# Designing a minibinder against an IS200-like transposase

The target is a bacterial transposase IS200-like protein.

Target sequence: MRNTLNPLNIVWCSKYRHKVLDGPLADFLKELIETICNNYEYELLNIEIMPDYVHLFISVPPYIAPTDIVKTIKSITAIELFKNYSDLKINKFWGSDLWSKGYYIGTAGTVTADTIQRYMDEQKNNL

Starting binder sequence: PPSLLSRRLLLLANYYQMARRRRGAKPPEPDENGFVDEEEDEADELIDEEMDEAVEIVDAIMEALEAAQ

All structures and binding changes described here are computed predictions, not measurements.

Mutant 1. Leu9 to His, Tyr16 to Arg, Glu38 to Arg and Glu40 to Gln, placed in the starting binder, shift predicted binding sharply for the worse. No reliable pose emerges. Originally, binder Leu9 sits against target Leu32 and Ile36, and binder Glu38 forms salt bridges with target Lys71 and Lys74. A polar ring in that greasy patch and a positive charge beside the lysines are both plausible culprits.

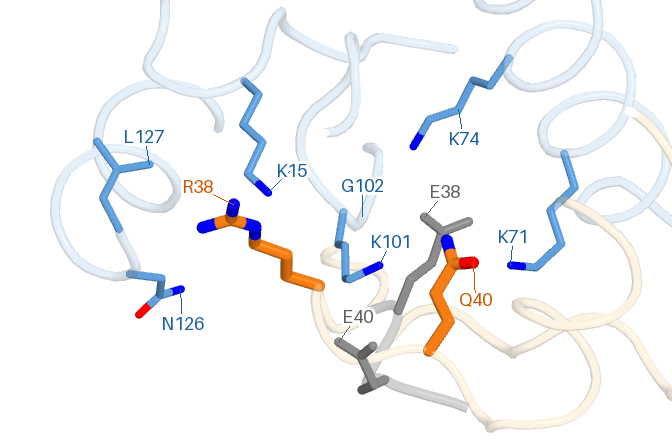
Glu38 to Arg and Glu40 to Gln laid onto the starting pose, with old side chains gray, new ones orange and target residues, including Lys71, Lys74 and Lys101, blue. Only one of the repeated predictions is pictured each time, with dashes for its possible hydrogen bonds; the text follows the consensus of the predictions, so the two can differ.

Mutant 2. If Leu9 to Ile, Tyr16 to Gly, Val36 to Thr and Glu38 to Asp are engineered into the starting binder, the target is expected to find it a far looser partner. Its placement is uncertain. Glycine removes the ring that lay against target Lys71, Thr72 and Ser75, and the shorter aspartate may struggle to reach the target's lysines.

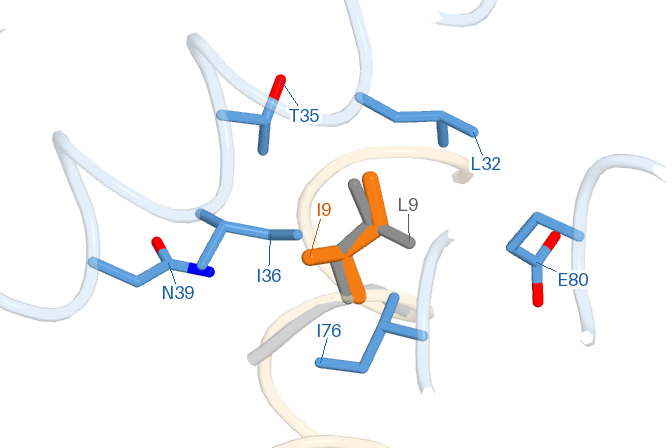
Leu9 to Ile, with target Leu32, Thr35, Ile36 and Glu80.

Mutant 3. After Leu9 to Val, Tyr16 to His, Val36 to Leu and Glu38 to Tyr, the binder is predicted to hold on more loosely than the starting design does. The smaller Val9 no longer reaches target Leu32 or Glu80, and Tyr38 gives up the salt bridges. The binder's strand also loses its backbone hydrogen bonds to target Tyr103 and Ile105. A new hydrogen bond from His16 to target Thr72 apparently cannot compensate.

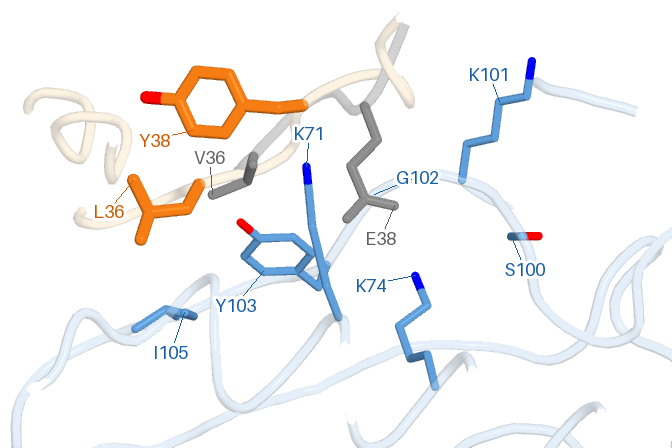
Glu38 to Tyr and Val36 to Leu, with target Lys71, Lys74, Tyr103 and Ile105.

Mutant 4. The swaps are Ala13 to Gly and Pro27 to Asp. Predicted verdict: a gain. In the binder's first helix, Gly13 only grazes target Tyr40, while the backbone of binder Leu10 gains a hydrogen bond to that tyrosine. Removing a methyl group may let the helix settle closer, though the loop changes too, with Asp27 keeping target Ala65 and releasing Thr67. This mutant becomes the parent, the design that further swaps build on.

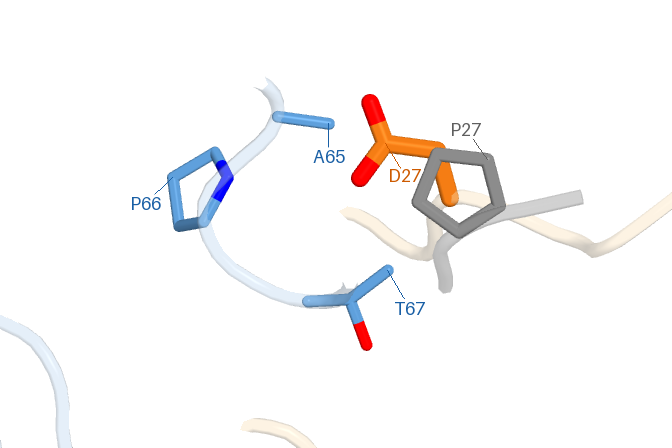
Pro27 to Asp, with target Ala65, Pro66 and Thr67.

Mutant 5. With Leu5 to Ala and Gly34 to Arg on the binder, computed affinity falls far below the parent's. Ala5 loses the leucine's contact with target Glu31, while Arg34 keeps the backbone hydrogen bond to target Ile105. So small a change in contacts hardly explains the drop, though the start of the binder's strand may need glycine's flexibility.

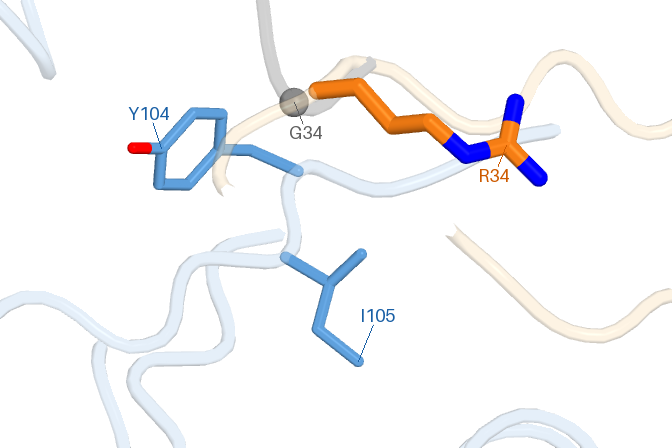
Gly34 to Arg, with target Tyr104 and Ile105.

Mutant 6. Following Leu12 to Gly and Glu38 to Gln, the binder is predicted to bind much less tightly, and it has no dependable pose. Glycine removes the side chain that covered target Ile76 and may destabilize the helix. Glutamine keeps glutamate's size but lacks the charge for a salt bridge to target Lys74. Either swap could be responsible.

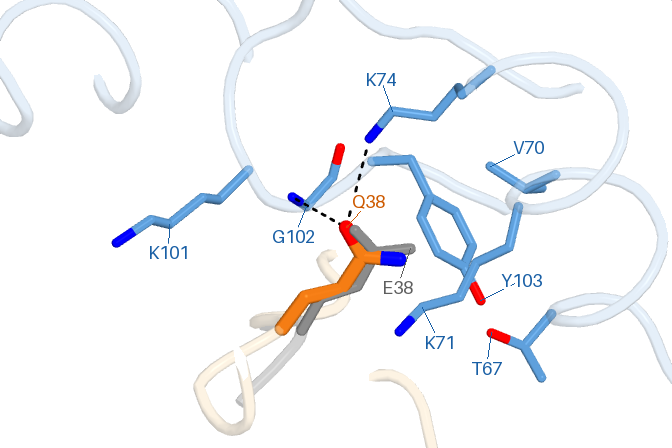
Glu38 to Gln, with target Lys71, Lys74, Gly102 and Tyr103.

Mutant 7. Ser6 to Ala and Asn14 to Asp, placed in the parent, leave predicted binding about where it was. Ala6 loses the side-chain hydrogen bond to target Asn39 but keeps the backbone one, and Asp14 bonds to target Tyr40 as the asparagine did. The serine hydroxyl looks dispensable, but neither swap is carried forward.

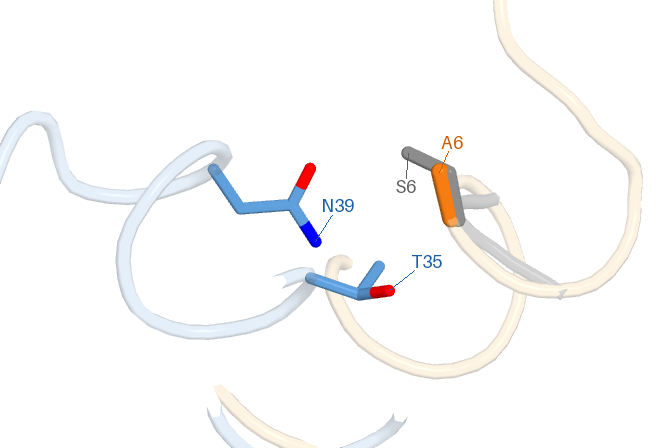
Ser6 to Ala, with target Thr35 and Asn39.

Mutant 8. If Leu5 to Phe, Pro28 to Leu, Asp44 to Asn and Glu50 to Asp go into the binder, the target is expected to find it a tighter partner. Where Leu5 met only target Glu31, the broader Phe5 also covers Phe28, Leu32 and Thr35. Binder Leu28 adds a backbone hydrogen bond to target Thr67, perhaps because leucine has the backbone NH that proline lacks. Asn44 gives up a salt bridge to target Lys71, and position 50 stays off the interface. Phe5 and Leu28 are the likeliest contributors, but all four swaps pass together into the new parent.

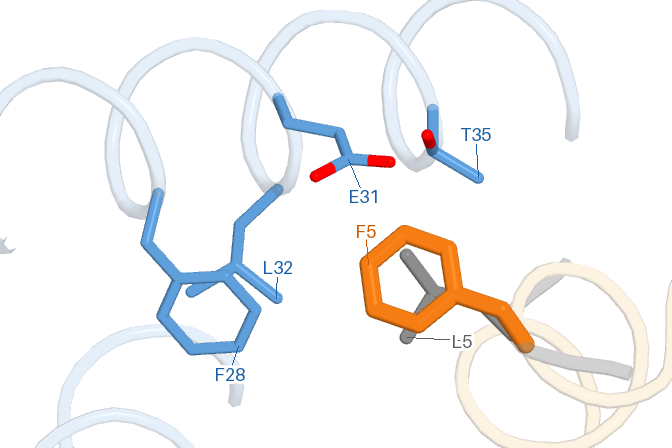
Leu5 to Phe, with target Phe28, Glu31, Leu32 and Thr35.

Mutant 9. After Leu12 to Ile, Tyr16 to Phe, Leu28 to Phe and Val36 to Ile, the binder's modelled grip is far looser than the parent's. Phe16 leaves target Lys71 and Thr72 for Ile79, Ile12 trades target Glu80 for Ile79, and Phe28 loses the hydrogen bond to target Thr67. Ile36 preserves the strand pairing. Even conservative swaps seem able, in combination, to upset the fit.

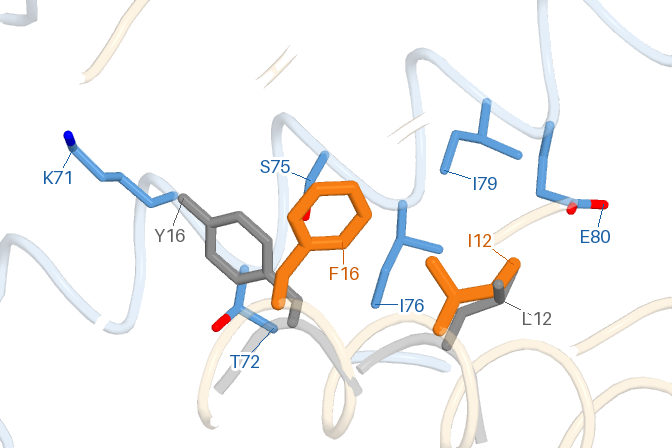
Tyr16 to Phe and Leu12 to Ile, with target Lys71, Thr72, Ser75, Ile76 and Ile79.

Mutant 10. The swaps are Glu39 to Asp and Asp52 to Lys. Predicted verdict: a large loss. The shorter Asp39 slips off target Lys101, and binder Gln17 leaves target Tyr40. Position 52, in the binder's second helix, makes no lasting contact with the target before or after, so any harm from its charge reversal is probably indirect.

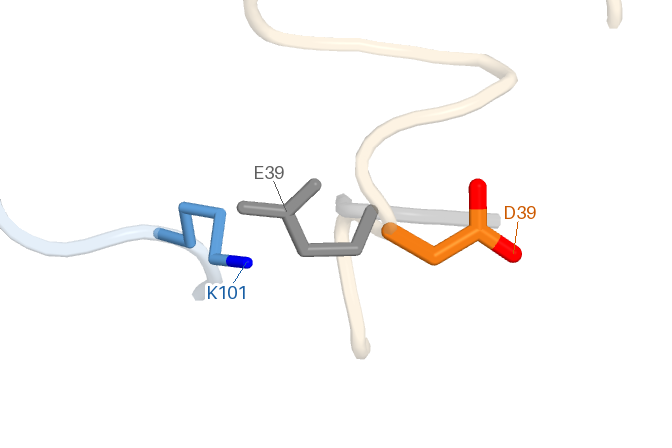
Glu39 to Asp, with target Lys101.

Mutant 11. With Gly34 to Asp and Glu39 to Arg on the binder, computed affinity drops steeply from the parent's. Asp34 keeps its backbone bond and adds contact with target Tyr104, and Arg39 gains a hydrogen bond to target Asn126, though some packing on target Tyr40 and Lys71 is lost elsewhere. The contacts offer no clear explanation, but this mutant shares the loss of Gly34 with mutant 5.

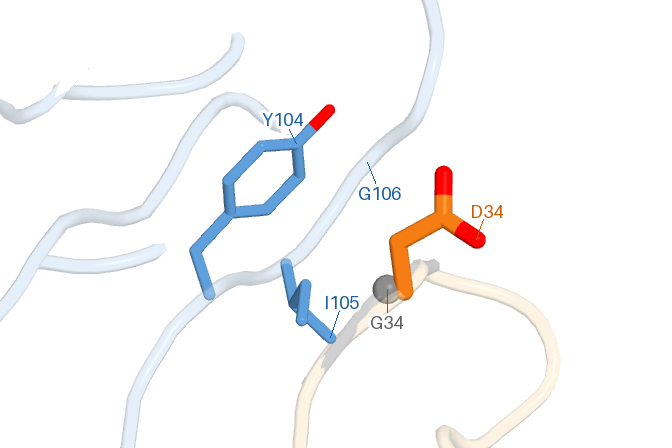
Gly34 to Asp, with target Tyr104, Ile105 and Gly106.

Mutant 12. Following Leu10 to Glu, Phe35 to Leu, Glu39 to Phe and Met51 to Lys, the binder is expected to bind far less tightly. It cannot be placed with confidence. In the parent, Leu10 rests on target Asn39 and Tyr40, and Phe35 nestles among target Tyr104, Arg118, Tyr119 and Glu122. Shrinking that ring could cost packing, and the new charges at binder positions 10 and 51 may be hard to bury.

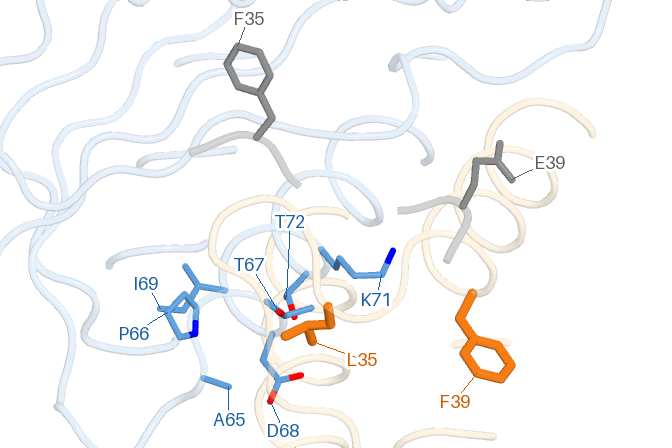
Phe35 to Leu and Glu39 to Phe laid onto the parent's pose, with target Ala65, Thr67, Asp68 and Lys71 among the residues drawn.

Mutant 13. Phe5 to Gly, Pro30 to Ala, Asn33 to Ala and Glu39 to Met, placed in the parent, shift predicted binding strongly for the worse. With no trustworthy pose, the old contacts are the only guide. Gly5 strips away the ring covering target Phe28 and Leu32, and Ala30 replaces a rigid proline that leaned on target Ile105, so both helix and loop may lose support.

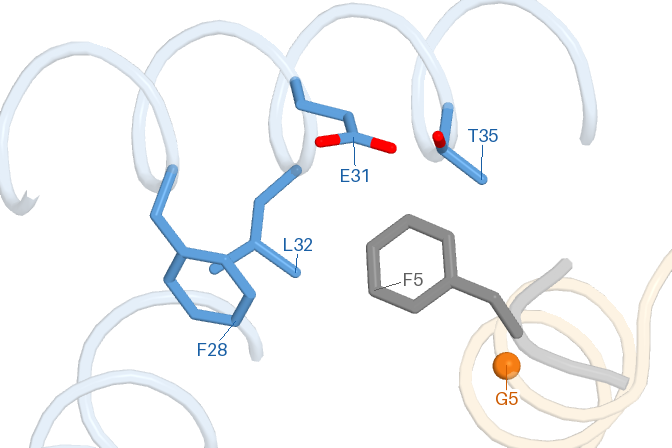
Phe5 to Gly, with target Phe28, Glu31, Leu32 and Thr35.

Mutant 14. If Arg8 to Asp and Glu38 to Trp are built into the binder, the target is predicted to find it a much looser partner. No convincing complex forms. Both swaps remove salt bridge partners: Arg8 paired with target Glu80, and Glu38 with target Lys71 and Lys74. Aspartate may repel the target's glutamate, while tryptophan offers the lysines bulk without a countercharge.

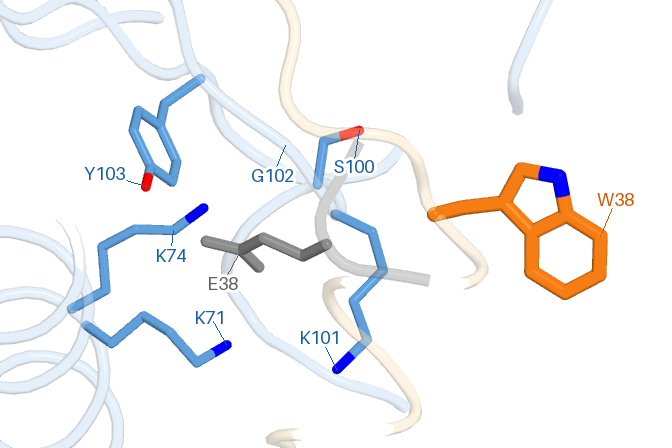
Glu38 to Trp laid onto the parent's pose, with target Lys71, Lys74, Lys101 and Tyr103.

Mutant 15. After Asn14 to Asp, Asp27 to Pro, Leu28 to Pro and Ala60 to Glu, the binder is predicted to hold on more loosely than the parent does. Restoring Pro27 removes a negative charge near target Asp68, but restoring Pro28 forfeits the backbone hydrogen bond to target Thr67. Binder Asp14 keeps its bonds and Glu60 lies off the interface, so the loop is the likeliest cause.

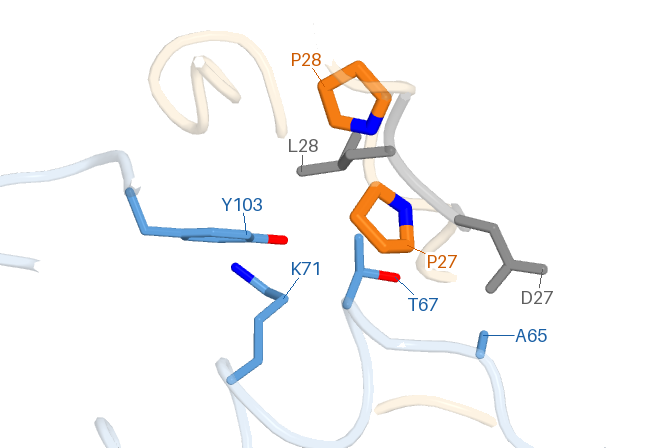
Leu28 to Pro and Asp27 to Pro, with target Ala65, Thr67, Lys71 and Tyr103.

Mutant 16. The swaps are Ser6 to Ala, Asn14 to Asp, Glu39 to Asp and Glu56 to Lys. Predicted verdict: about neutral. The first two behave as in mutant 7, and Lys56 stays clear of the target. This time Asp39 keeps its contact with target Lys101. Its tolerance here suggests that the loss in mutant 10 came from Asp52 to Lys, or from that particular pairing.

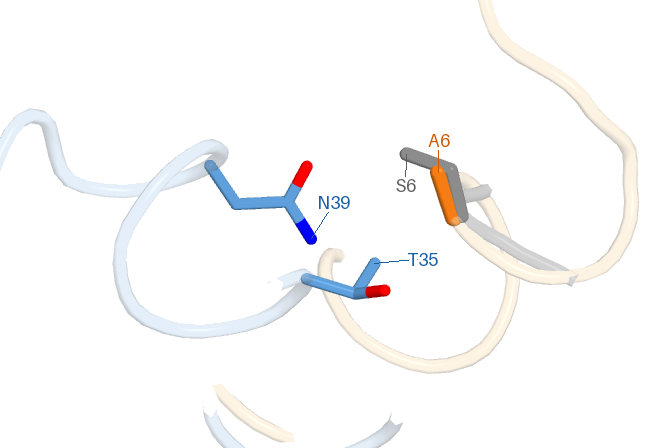
Ser6 to Ala, with target Thr35 and Asn39.

Mutant 17. With Phe5 to Tyr, Leu12 to Val, Glu38 to Leu and Asp59 to Leu on the binder, computed affinity is far lower than the parent's. The pose is unresolved. Leu38 cannot form salt bridges with the target's lysines, Val12 has less reach toward target Ile76, and Tyr5 brings a hydroxyl to a partly greasy patch. Replacing Glu38 again coincides with a loss, but again it is not the only change.

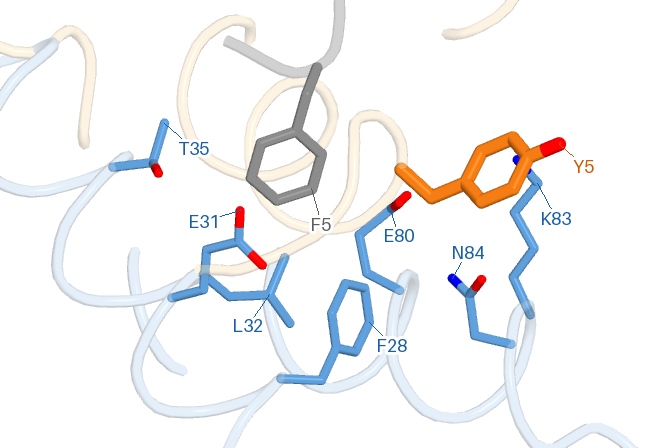
Phe5 to Tyr laid onto the parent's pose, with target Phe28, Glu31, Leu32 and Thr35.

Mutant 18. Following Asn14 to Asp and Gln17 to Ile, the binder is expected to bind about as tightly as the parent. Asp14 retains the hydrogen bonds to target Tyr40, and Ile17 still lies against that ring while giving up glutamine's hydrogen bond to target Thr72. That bond appears to matter little, and the parent stays unchanged.

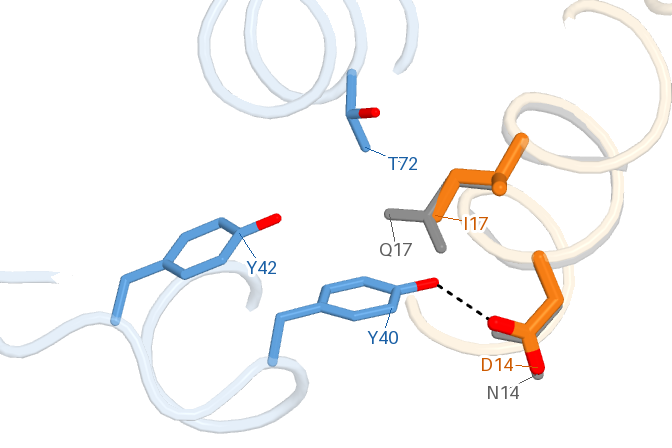
Gln17 to Ile and Asn14 to Asp, with target Tyr40, Tyr42 and Thr72.

Mutant 19. Ser6 to Gln, Leu12 to Phe, Val36 to Tyr and Val55 to Met, placed in the parent, shift predicted binding sharply for the worse. Phe12 moves off target Ile76 onto Ile79, which binder Met55 now only brushes. Tyr36 reaches target Thr67 and Ile105, while binder Leu28 loses its hydrogen bond to the former and Pro30 its contact with the latter. The larger rings may be crowding out their own neighbors.

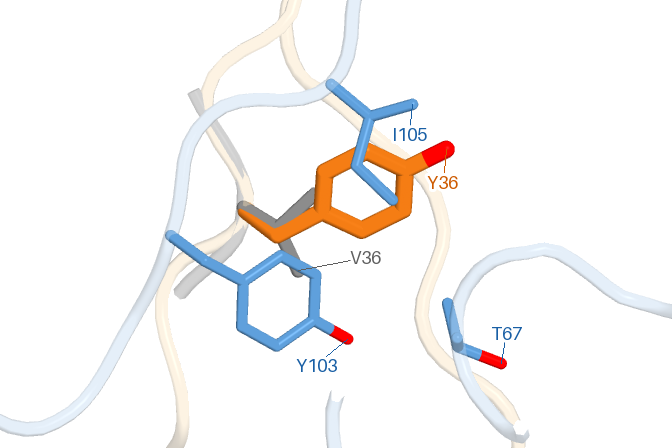
Val36 to Tyr, with target Thr67, Tyr103 and Ile105.

The best design overall is mutant 8, which carries Leu5 to Phe, Ala13 to Gly, Pro27 to Asp, Pro28 to Leu, Asp44 to Asn and Glu50 to Asp. It is predicted to bind far better than the starting binder, through a confidently modelled interface.

Final binder sequence: PPSLFSRRLLLLGNYYQMARRRRGAKDLEPDENGFVDEEEDEANELIDEDMDEAVEIVDAIMEALEAAQ

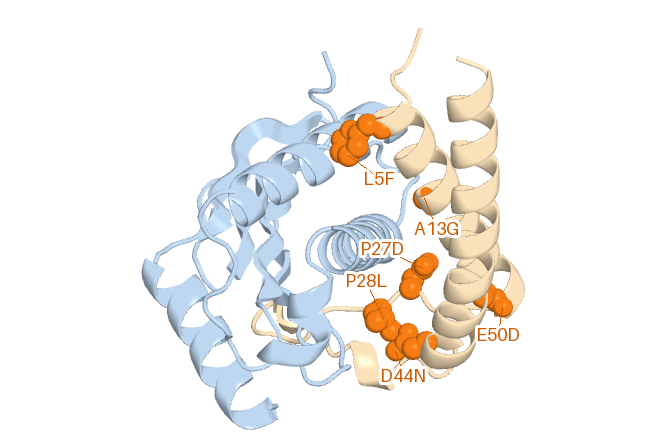
The whole final complex, with the target pale blue, the binder pale orange and side chains that differ from the start as orange spheres.

The predictions favor a binder whose first helix lays hydrophobic side chains along the target's helices. Binder Phe5 covers target Phe28 and Leu32, Leu9 meets target Leu32 and Ile36, Leu10 rests on target Tyr40, Leu12 covers target Ile76, and Tyr16 lies along target Lys71, Thr72 and Ser75. A tiny residue at binder position 13 and leucine in place of proline at 28 each accompany a gain, though neither is tested alone. Binder positions 6, 14 and 17 are more forgiving, accepting Ala, Asp and Ile respectively.

They also favor a short binder strand, with Gly34 and a compact Val36 pairing with the backbone of target Ile105 and Tyr103, and an aromatic Phe35 between them. Charges should complement the target's, with binder Arg8 facing target Glu80 and binder Glu38 facing target Lys71 and Lys74.

The changes to avoid are charges in the hydrophobic face, extra bulk at binder position 36, and replacements for binder Leu9, Leu12, Tyr16, Gly34 or Glu38. Every mutant that makes one of these is predicted to bind worse, although always with other swaps present. Charge reversal at binder Asp52 also deserves caution, even though it sits off the interface.